Designing a nanobody against a DUF3347 protein

Our target is a DUF3347 domain-containing protein from Flavihumibacter, or possibly one domain of it: MAGFSILSVQAQENRNQVLSAYYQLKDALVQGDVKKVAAQAAGFIKEVKQSDLKEINPFKDALLKNAAGMEAGADINGQRKEFAVLSTTMLAFARAAKLDQQAIYVDYCPMKKTYWLSAEKAIKNPYYGATMLSCGSITDTLQ

We start from this nanobody: QVQLVESGGGLVQPGRSLRLSCAASGYTFSDGYEAWYRQAPGKQRELVASIQYGDYIIYADSVKGRFTISRDNGKNTVYLQMNSLKPEDTAVYYCNVGANKYWGQGTQVTVSS

Computed backbone of the complex, before any changes:
């Protein structure tokens, strides 16, 4: 079924800005850099507040709360705990807003028993970073 | 073939309580994301409560202190205890399982004098 939806290029870019900020935050956690995670969390908060997507409304307060916890976090373990909650909220948002103009890989960490999202098939675990970088598997793909 | 069975809705007077249940079959809860959403006529669907990884719970401001979300992973069931109901709580309530992967058909809650 070929559905023709008139979406402006600008509207599609706005759909992806929160997701792009999420990926930068994920990558900072892979690096295990507390200061970089805090900086990327601030950037993520900015994108969530600026988003004009209606689909973000049920998720906005939750995204902001957990990201604020990451921004203020004193250590990587606390930041990673907040990210686990943020990631399941992001998955719910990504499905509701159909953010999958490009593939979104839903990765599962069996050690943490929770998820993260990735733009890439390669497993780079944000909950363990270099300690267990390739721990996890893709459990779903949004396309 | 995942199925969600919502129950516990109905018509009640203001100040009364209801307990919503949503039982899943064909899907096993895995300490992920389960939630209740609601949609009143002419309004957007809104999050009421979610219970997430590590039993992390989020409530909408409008229901804090009145509603309680919980789950029993052994029964694949998520609950919403709704106390001190107000006319503004009138809506179709939707169960959400697996971080918006599966949605129930909704159960009507009507609070009227």
């Amino acid at each position: 079924m070929a559905g023709f939806s008139i979406l402006s290029v600008q509207a599609q870019e706005n759909r992806n800005q929160v997701l792009s900020a999420y990926y930068q935050l994920k990558d900072a956690l892979v690096q295990g850099d507390v200061k970089k995670v805090a900086a990327q969390a601030a950037g993520f908060i900015k994108e969530v507040k600026q988003s004009d997507l209606k689909e973000i409304n049920p998720f906005k307060d939750a995204l902001l709360k957990n990201a604020a916890g990451m921004e203020a976090g004193a250590d990587i373990n606390g930041q990673r705990k907040e990210f686990a909650v943020l990631s399941t909220t992001m998955l719910a948002f990504a499905r509701a807003a159909k953010l999958d103009q490009q593939a979104i890989y839903v990765d599962y960490c069996p050690m943490k028993k929770t998820y993260w999202l990735s733009a890439e098939k390669a497993i780079k675990n944000p909950y363990y970073g270099a300690t267990m970088l390739s721990c996890g598997s893709i459990t779903d793909t949004l396309q | 073939q995942v199925q969600l069975v919502e129950s516990g809705g109905g018509l009640v007077q203001p100040g009364r309580s209801l307990r919503l249940s949503c039982a899943a079959s064909g899907y096993t809860f895995s300490d992920g994301y389960e939630a209740w959403y609601r949609q009143a006529p002419g309004k957007q669907r809104e999050l009421v409560a979610s219970i997430q990884y590590g039993d992390y719970i989020i409530y909408a401001d409008s229901v804090k202190g009145r509603f309680t979300i919980s789950r029993d992973n052994g029964k694949n069931t998520v609950y919403l205890q709704m106390n001190s109901l107000k006319p503004e709580d009138t809506a179709v309530y939707y169960c959400n399982v697996g971080a918006n992967k599966y949605w129930g058909q909704g159960t009507q809650v009507t609070v009227s004098s």

Numbering runs sequentially along each chain, without an antibody scheme. The site on the target is mostly helical, with one stretch from Pro58 to Asn66 and another from Glu82 to Arg95, while strands add Lys113, Thr114, Tyr115 and Asp140. Every structure and every effect on binding here comes from computation rather than experiment.

Round one tries Tyr53Leu in the binder's CDR2, and predicted binding is on par with the starting design. Neither version has a reliable placement on the target, so we have no contacts to interpret. The start remains the current lead.

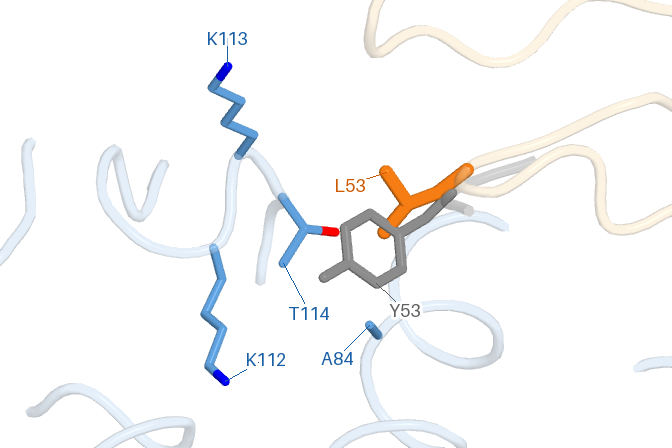
Tyr53Leu, with the old side chain gray, the new one orange, and target residues Ala84, Lys112, Lys113 and Thr114 blue. Only one of the repeated predictions is pictured each time, with dashes for its possible hydrogen bonds; the description keeps to bonds found in a majority of the models.

Round two puts Tyr53Glu in the binder: likely level with the current lead, by prediction. A negative charge here leaves the placement just as uncertain, and we keep tyrosine.

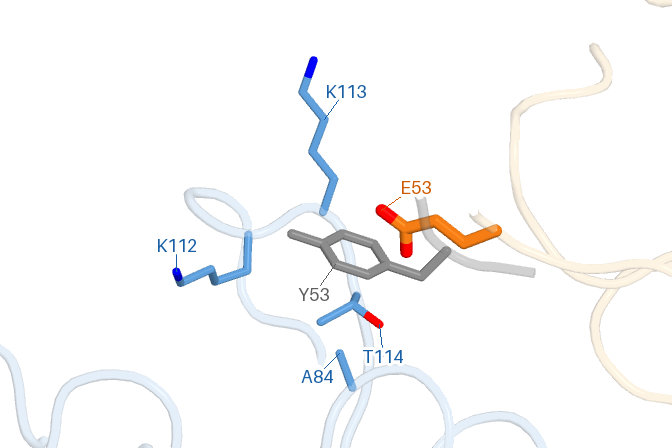
Tyr53Glu with target residues Ala84, Lys112, Lys113 and Thr114.

Round three combines Asp31Gly in CDR1 with Ala99Pro in CDR3, and the modelled association deteriorates. Glycine loosens a backbone and proline restricts it, but without a dependable complex or separate tests we cannot blame either. Both are dropped.

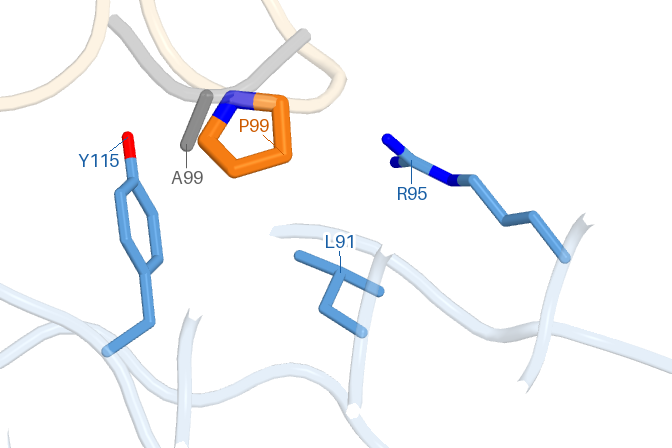
Ala99Pro with target Leu91, Arg95 and Tyr115, the old binder superimposed on the new pose.

Round four pairs Tyr53Leu with Gly54Asp in CDR2, which is predicted to help binding greatly. A well-defined complex now appears. The binder's Leu53 rests against target Ala84 and Val85, a good nonpolar match, while its Asp54 touches Val85 and forms a salt bridge with target Lys65. Leucine alone made little difference, so the aspartate seems decisive, although it may need the leucine beside it. This becomes the current lead.

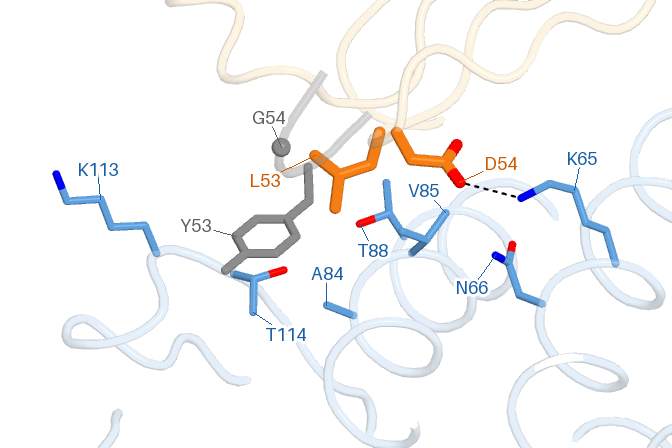
Tyr53Leu and Gly54Asp with target residues including Lys65, Asn66, Ala84 and Val85.

In round five, Tyr56Thr in CDR2 and Ala99Leu in CDR3 make the binder far inferior to the current lead in predicted binding. Tyr56 had covered target Ala62 and Lys65, and Ala99 had nestled against target Leu91 and Ala92, its backbone hydrogen-bonded to Arg95. Now the placement is uncertain again. Losing the ring, crowding the alanine's space, or both could be responsible, and we keep neither mutation.

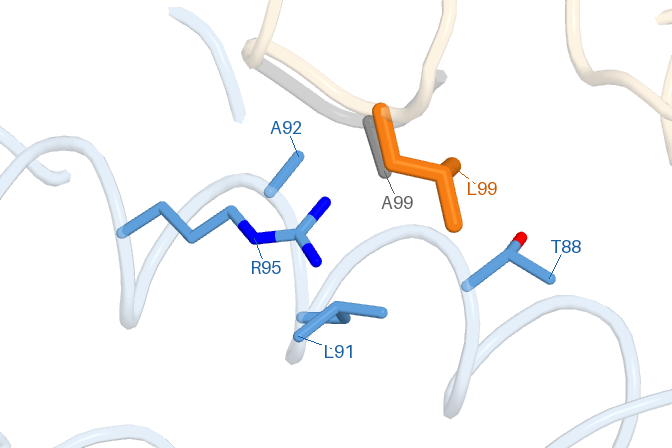
Ala99Leu with target Thr88, Leu91, Ala92 and Arg95.

Round six is Asn100Gly in CDR3: a much poorer binder, the prediction says. Asparagine lay against target Ala92 and Arg95 and hydrogen-bonded to the Ala92 backbone, whereas glycine hardly reaches either. The binder also shifts. Its Gln52 gains a hydrogen bond to target Thr88 and its Tyr56 meets Val85, but its Tyr33 leaves Phe59, Gln52 leaves Ala62, and Asp54 loses the bridge to Lys65. Those losses plausibly outweigh the gains, and the current lead stands.

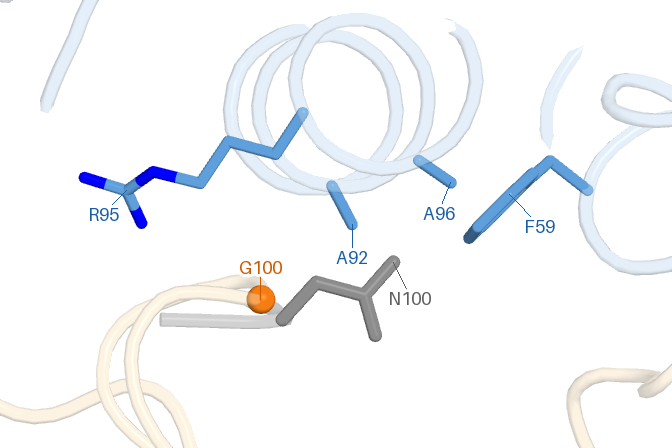
Asn100Gly with target Phe59, Ala92, Arg95 and Ala96.

With Asp55Gly in CDR2, in round seven, the computed association improves. Neither residue makes lasting contact with the target, but the neighboring Asp54 gains a hydrogen bond to target Asn66. The effect looks indirect, perhaps through a more flexible turn or the removal of an adjacent negative charge. We carry Gly55 forward.

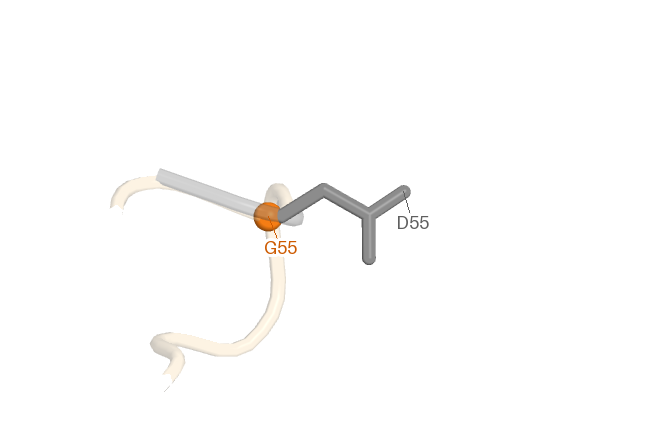
Asp55Gly, with no target residue near enough to draw.

Round eight, Tyr33Trp in CDR1, is expected to hurt binding badly. Both rings contact target Phe59 and Ala92, and elsewhere the binder's Asp54 loses its bond to Asn66. The larger ring may fit awkwardly, but the contacts do not fully explain so large a drop. Tyrosine stays.

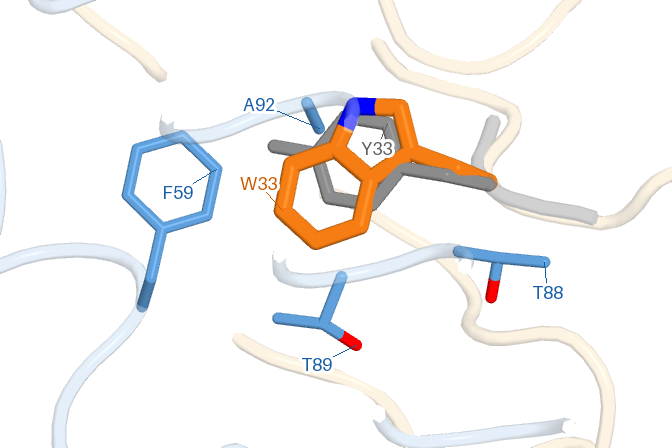
Tyr33Trp with target Phe59, Thr88, Thr89 and Ala92.

Round nine tries Asn100Gly again, now alongside Gly55, and predicted binding is superior to the current lead's. Glycine again gives up asparagine's hydrogen bond and only grazes target Ala92 and Arg95. The binder's Ala99 also loses contact with Ala92, and its Asp54 comes near the similarly charged target Glu82. None of that explains a gain. This time, though, the binder holds its position and its bridge to Lys65. The two backgrounds differ only at position 55, so a change in one loop can reverse the predicted effect of a change in another. Gly100 joins the current lead.

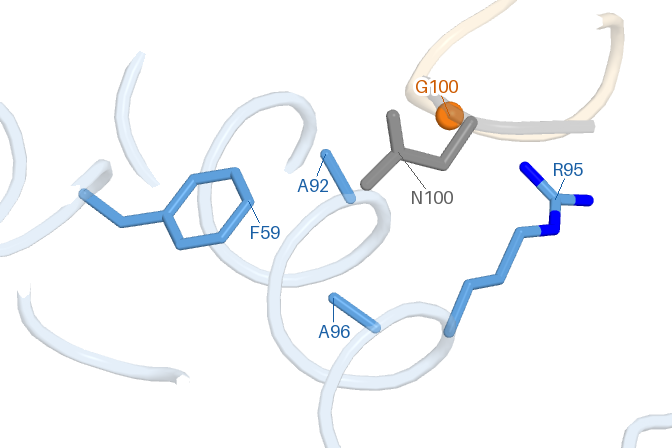
Asn100Gly with target Phe59, Ala92, Arg95 and Ala96.

Round ten brings Lys101Arg in CDR3: a far poorer binder, as modelled. Both side chains form a salt bridge with target Asp140 and lie along Arg95 despite sharing its charge. Elsewhere, binder Ile58 reaches target Asp61, binder Tyr56 leaves Ala62, and Asp54 moves away from Glu82. Arginine's broader head may be harder to accommodate, though its own contacts show no difference. We keep lysine.

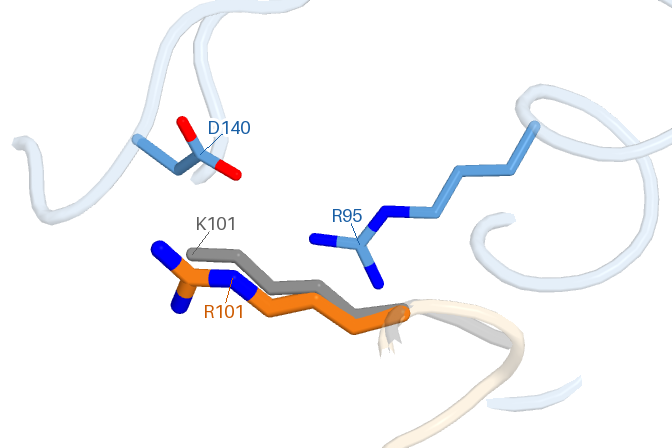
Lys101Arg with target Arg95 and Asp140.

With Gly32Glu in CDR1, in round eleven, the predicted association deteriorates sharply. Glycine just brushed target Thr88. Glutamate finds no stable partner, and the binder's Tyr33 comes off target Phe59. A side chain here may disturb the loop that presents that ring, so glycine stays.

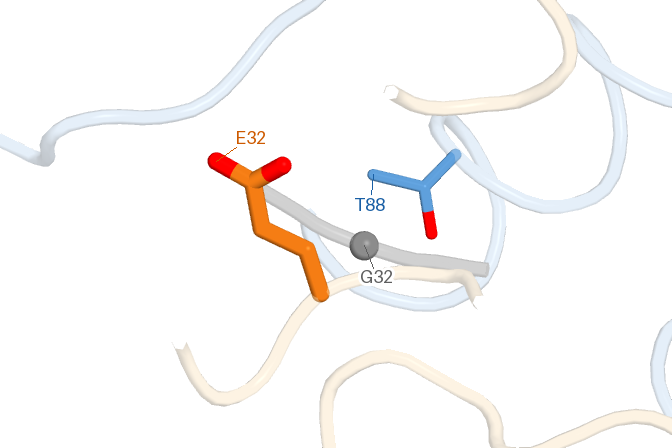
Gly32Glu with target Thr88.

Round twelve, Tyr33Ile, is computed to hurt binding severely. Isoleucine meets target Thr88 instead of Phe59 and Ala92, and the binder shifts, its framework Leu47 reaching Phe59 while its Gln52 leaves Ala62. Taken with the tryptophan result, this suggests that tyrosine's size and shape matter more than hydrophobicity alone. We discard the mutation.

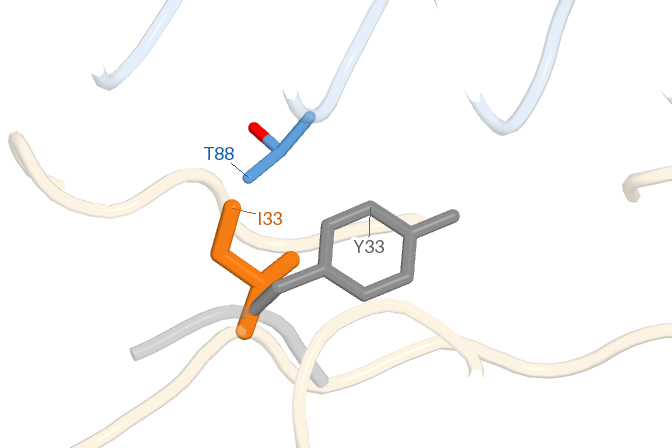
Tyr33Ile with target Thr88, the old binder superimposed on the new pose.

In round thirteen, Ser30Tyr in CDR1 leaves predicted binding on par with the current lead. Serine skims target Lys113 and tyrosine skims Tyr115, so this position seems peripheral. Serine stays.

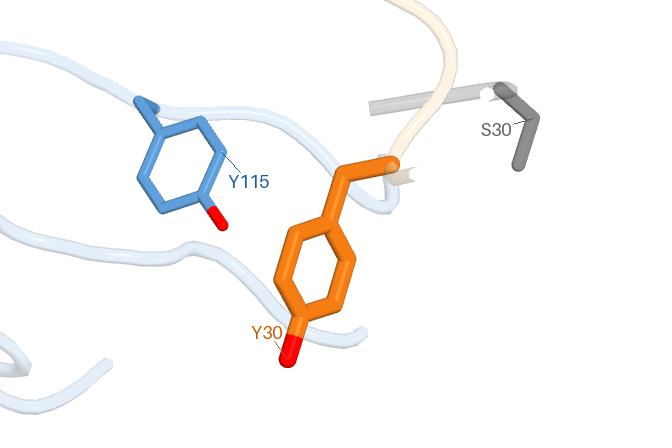
Ser30Tyr with target Tyr115.

Round fourteen is Gln52Trp in CDR2: expected to be a much poorer binder. Glutamine touched target Ala62 and hydrogen-bonded to Thr89. Tryptophan spreads across Ala62, Val85, Thr88 and Thr89 without that bond. The wider contact may amount to crowding between the helices, and we set it aside.

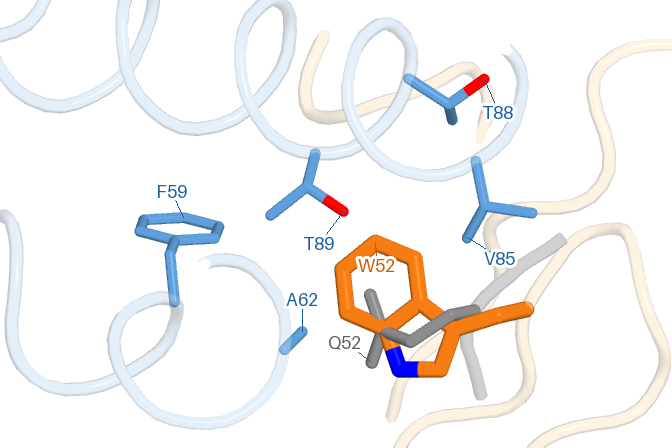
Gln52Trp with target Phe59, Ala62, Val85, Thr88 and Thr89.

With Gln52Phe and Ile57Thr in round fifteen, the modelled association holds about level. Phenylalanine contacts target Ala62 and Thr89, binder Leu53 slips off Ala84, and position 57 has no consistent contact before or after. Unless threonine compensates, the Thr89 hydrogen bond looks replaceable, which points to bulk as tryptophan's problem. The current lead is unchanged.

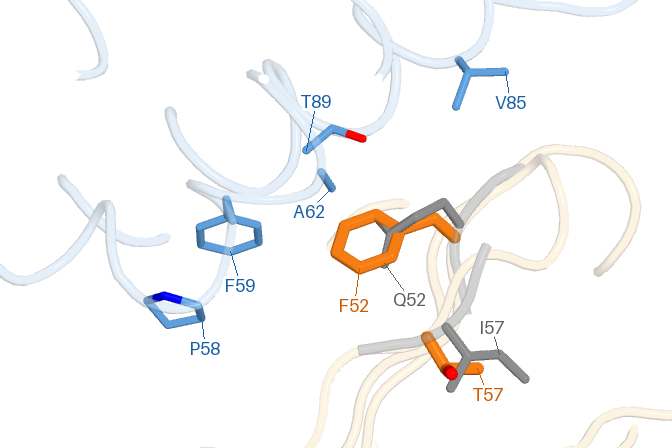
Gln52Phe and Ile57Thr with target Pro58, Phe59, Ala62, Val85 and Thr89.

Round sixteen, Asp54Ile, is predicted to hurt binding greatly. Aspartate bridged to target Lys65 and touched Val85, and with isoleucine the binder has no reliable placement at all. That supports the salt bridge as an anchor, even with target Glu82 close by. We keep aspartate.

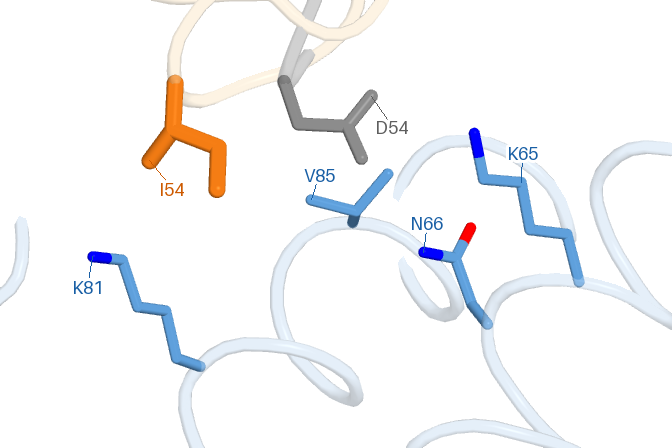
Asp54Ile with target Lys65, Asn66, Lys81 and Val85.

In round seventeen, Gly100Arg makes the binder inferior to the current lead in computed binding. Where glycine made only glancing contact, arginine lies across target Phe59, Ala92, Arg95 and Ala96, and binder Ala99 regains Ala92. Another positive charge near Arg95, or the cost of immobilizing a long side chain, may outweigh that packing. Glycine stays.

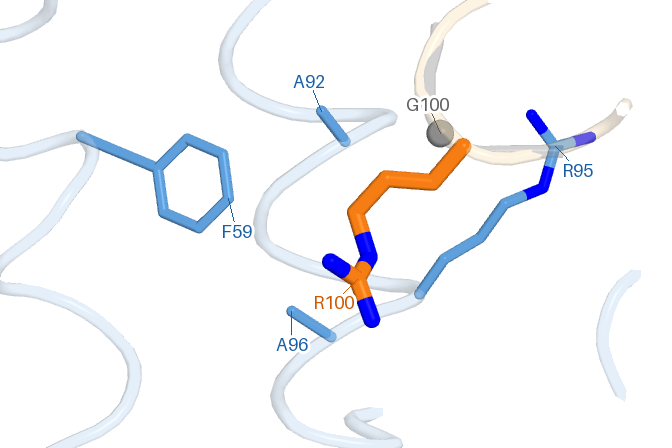
Gly100Arg with target Phe59, Ala92, Arg95 and Ala96.

The best design overall carries Tyr53Leu, Gly54Asp, Asp55Gly and Asn100Gly. It has a confidently modelled interface and is predicted to bind far better than the start: QVQLVESGGGLVQPGRSLRLSCAASGYTFSDGYEAWYRQAPGKQRELVASIQLDGYIIYADSVKGRFTISRDNGKNTVYLQMNSLKPEDTAVYYCNVGAGKYWGQGTQVTVSS

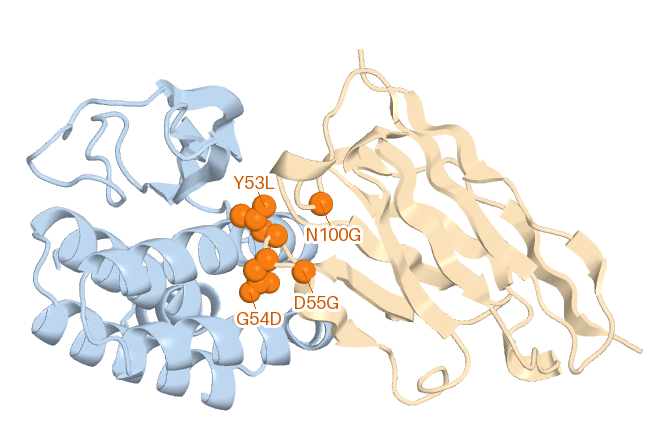
The whole final complex, with the target pale blue, the binder pale orange, and side chains that differ from the start as orange spheres.

So what does this target want? In CDR2, the predictions favor aspartate at 54 to pair with target Lys65, accompanied by a nonpolar Leu53 against Ala84 and Val85. The binder's Gln52, Tyr56 and Ile58 gather around target Ala62, and its framework Leu47 meets Pro58. In CDR1, they favor tyrosine at 33 against target Phe59 and Ala92. In CDR3, a small Ala99 sits on target Leu91, the backbones of Gly98 and Ala99 hydrogen-bond to Arg95, and lysine at 101 reaches Asp140. Glycine is preferred at 32 and 55, and at 100 only once Gly55 is present.

The predictions advise against isoleucine at 54, tryptophan at 52, tryptophan or isoleucine at 33, glutamate at 32, arginine at 100 or 101, and shrinking Tyr56 while enlarging Ala99. On this surface they favor matched charges and side chains of suitable size over simply touching more of the target.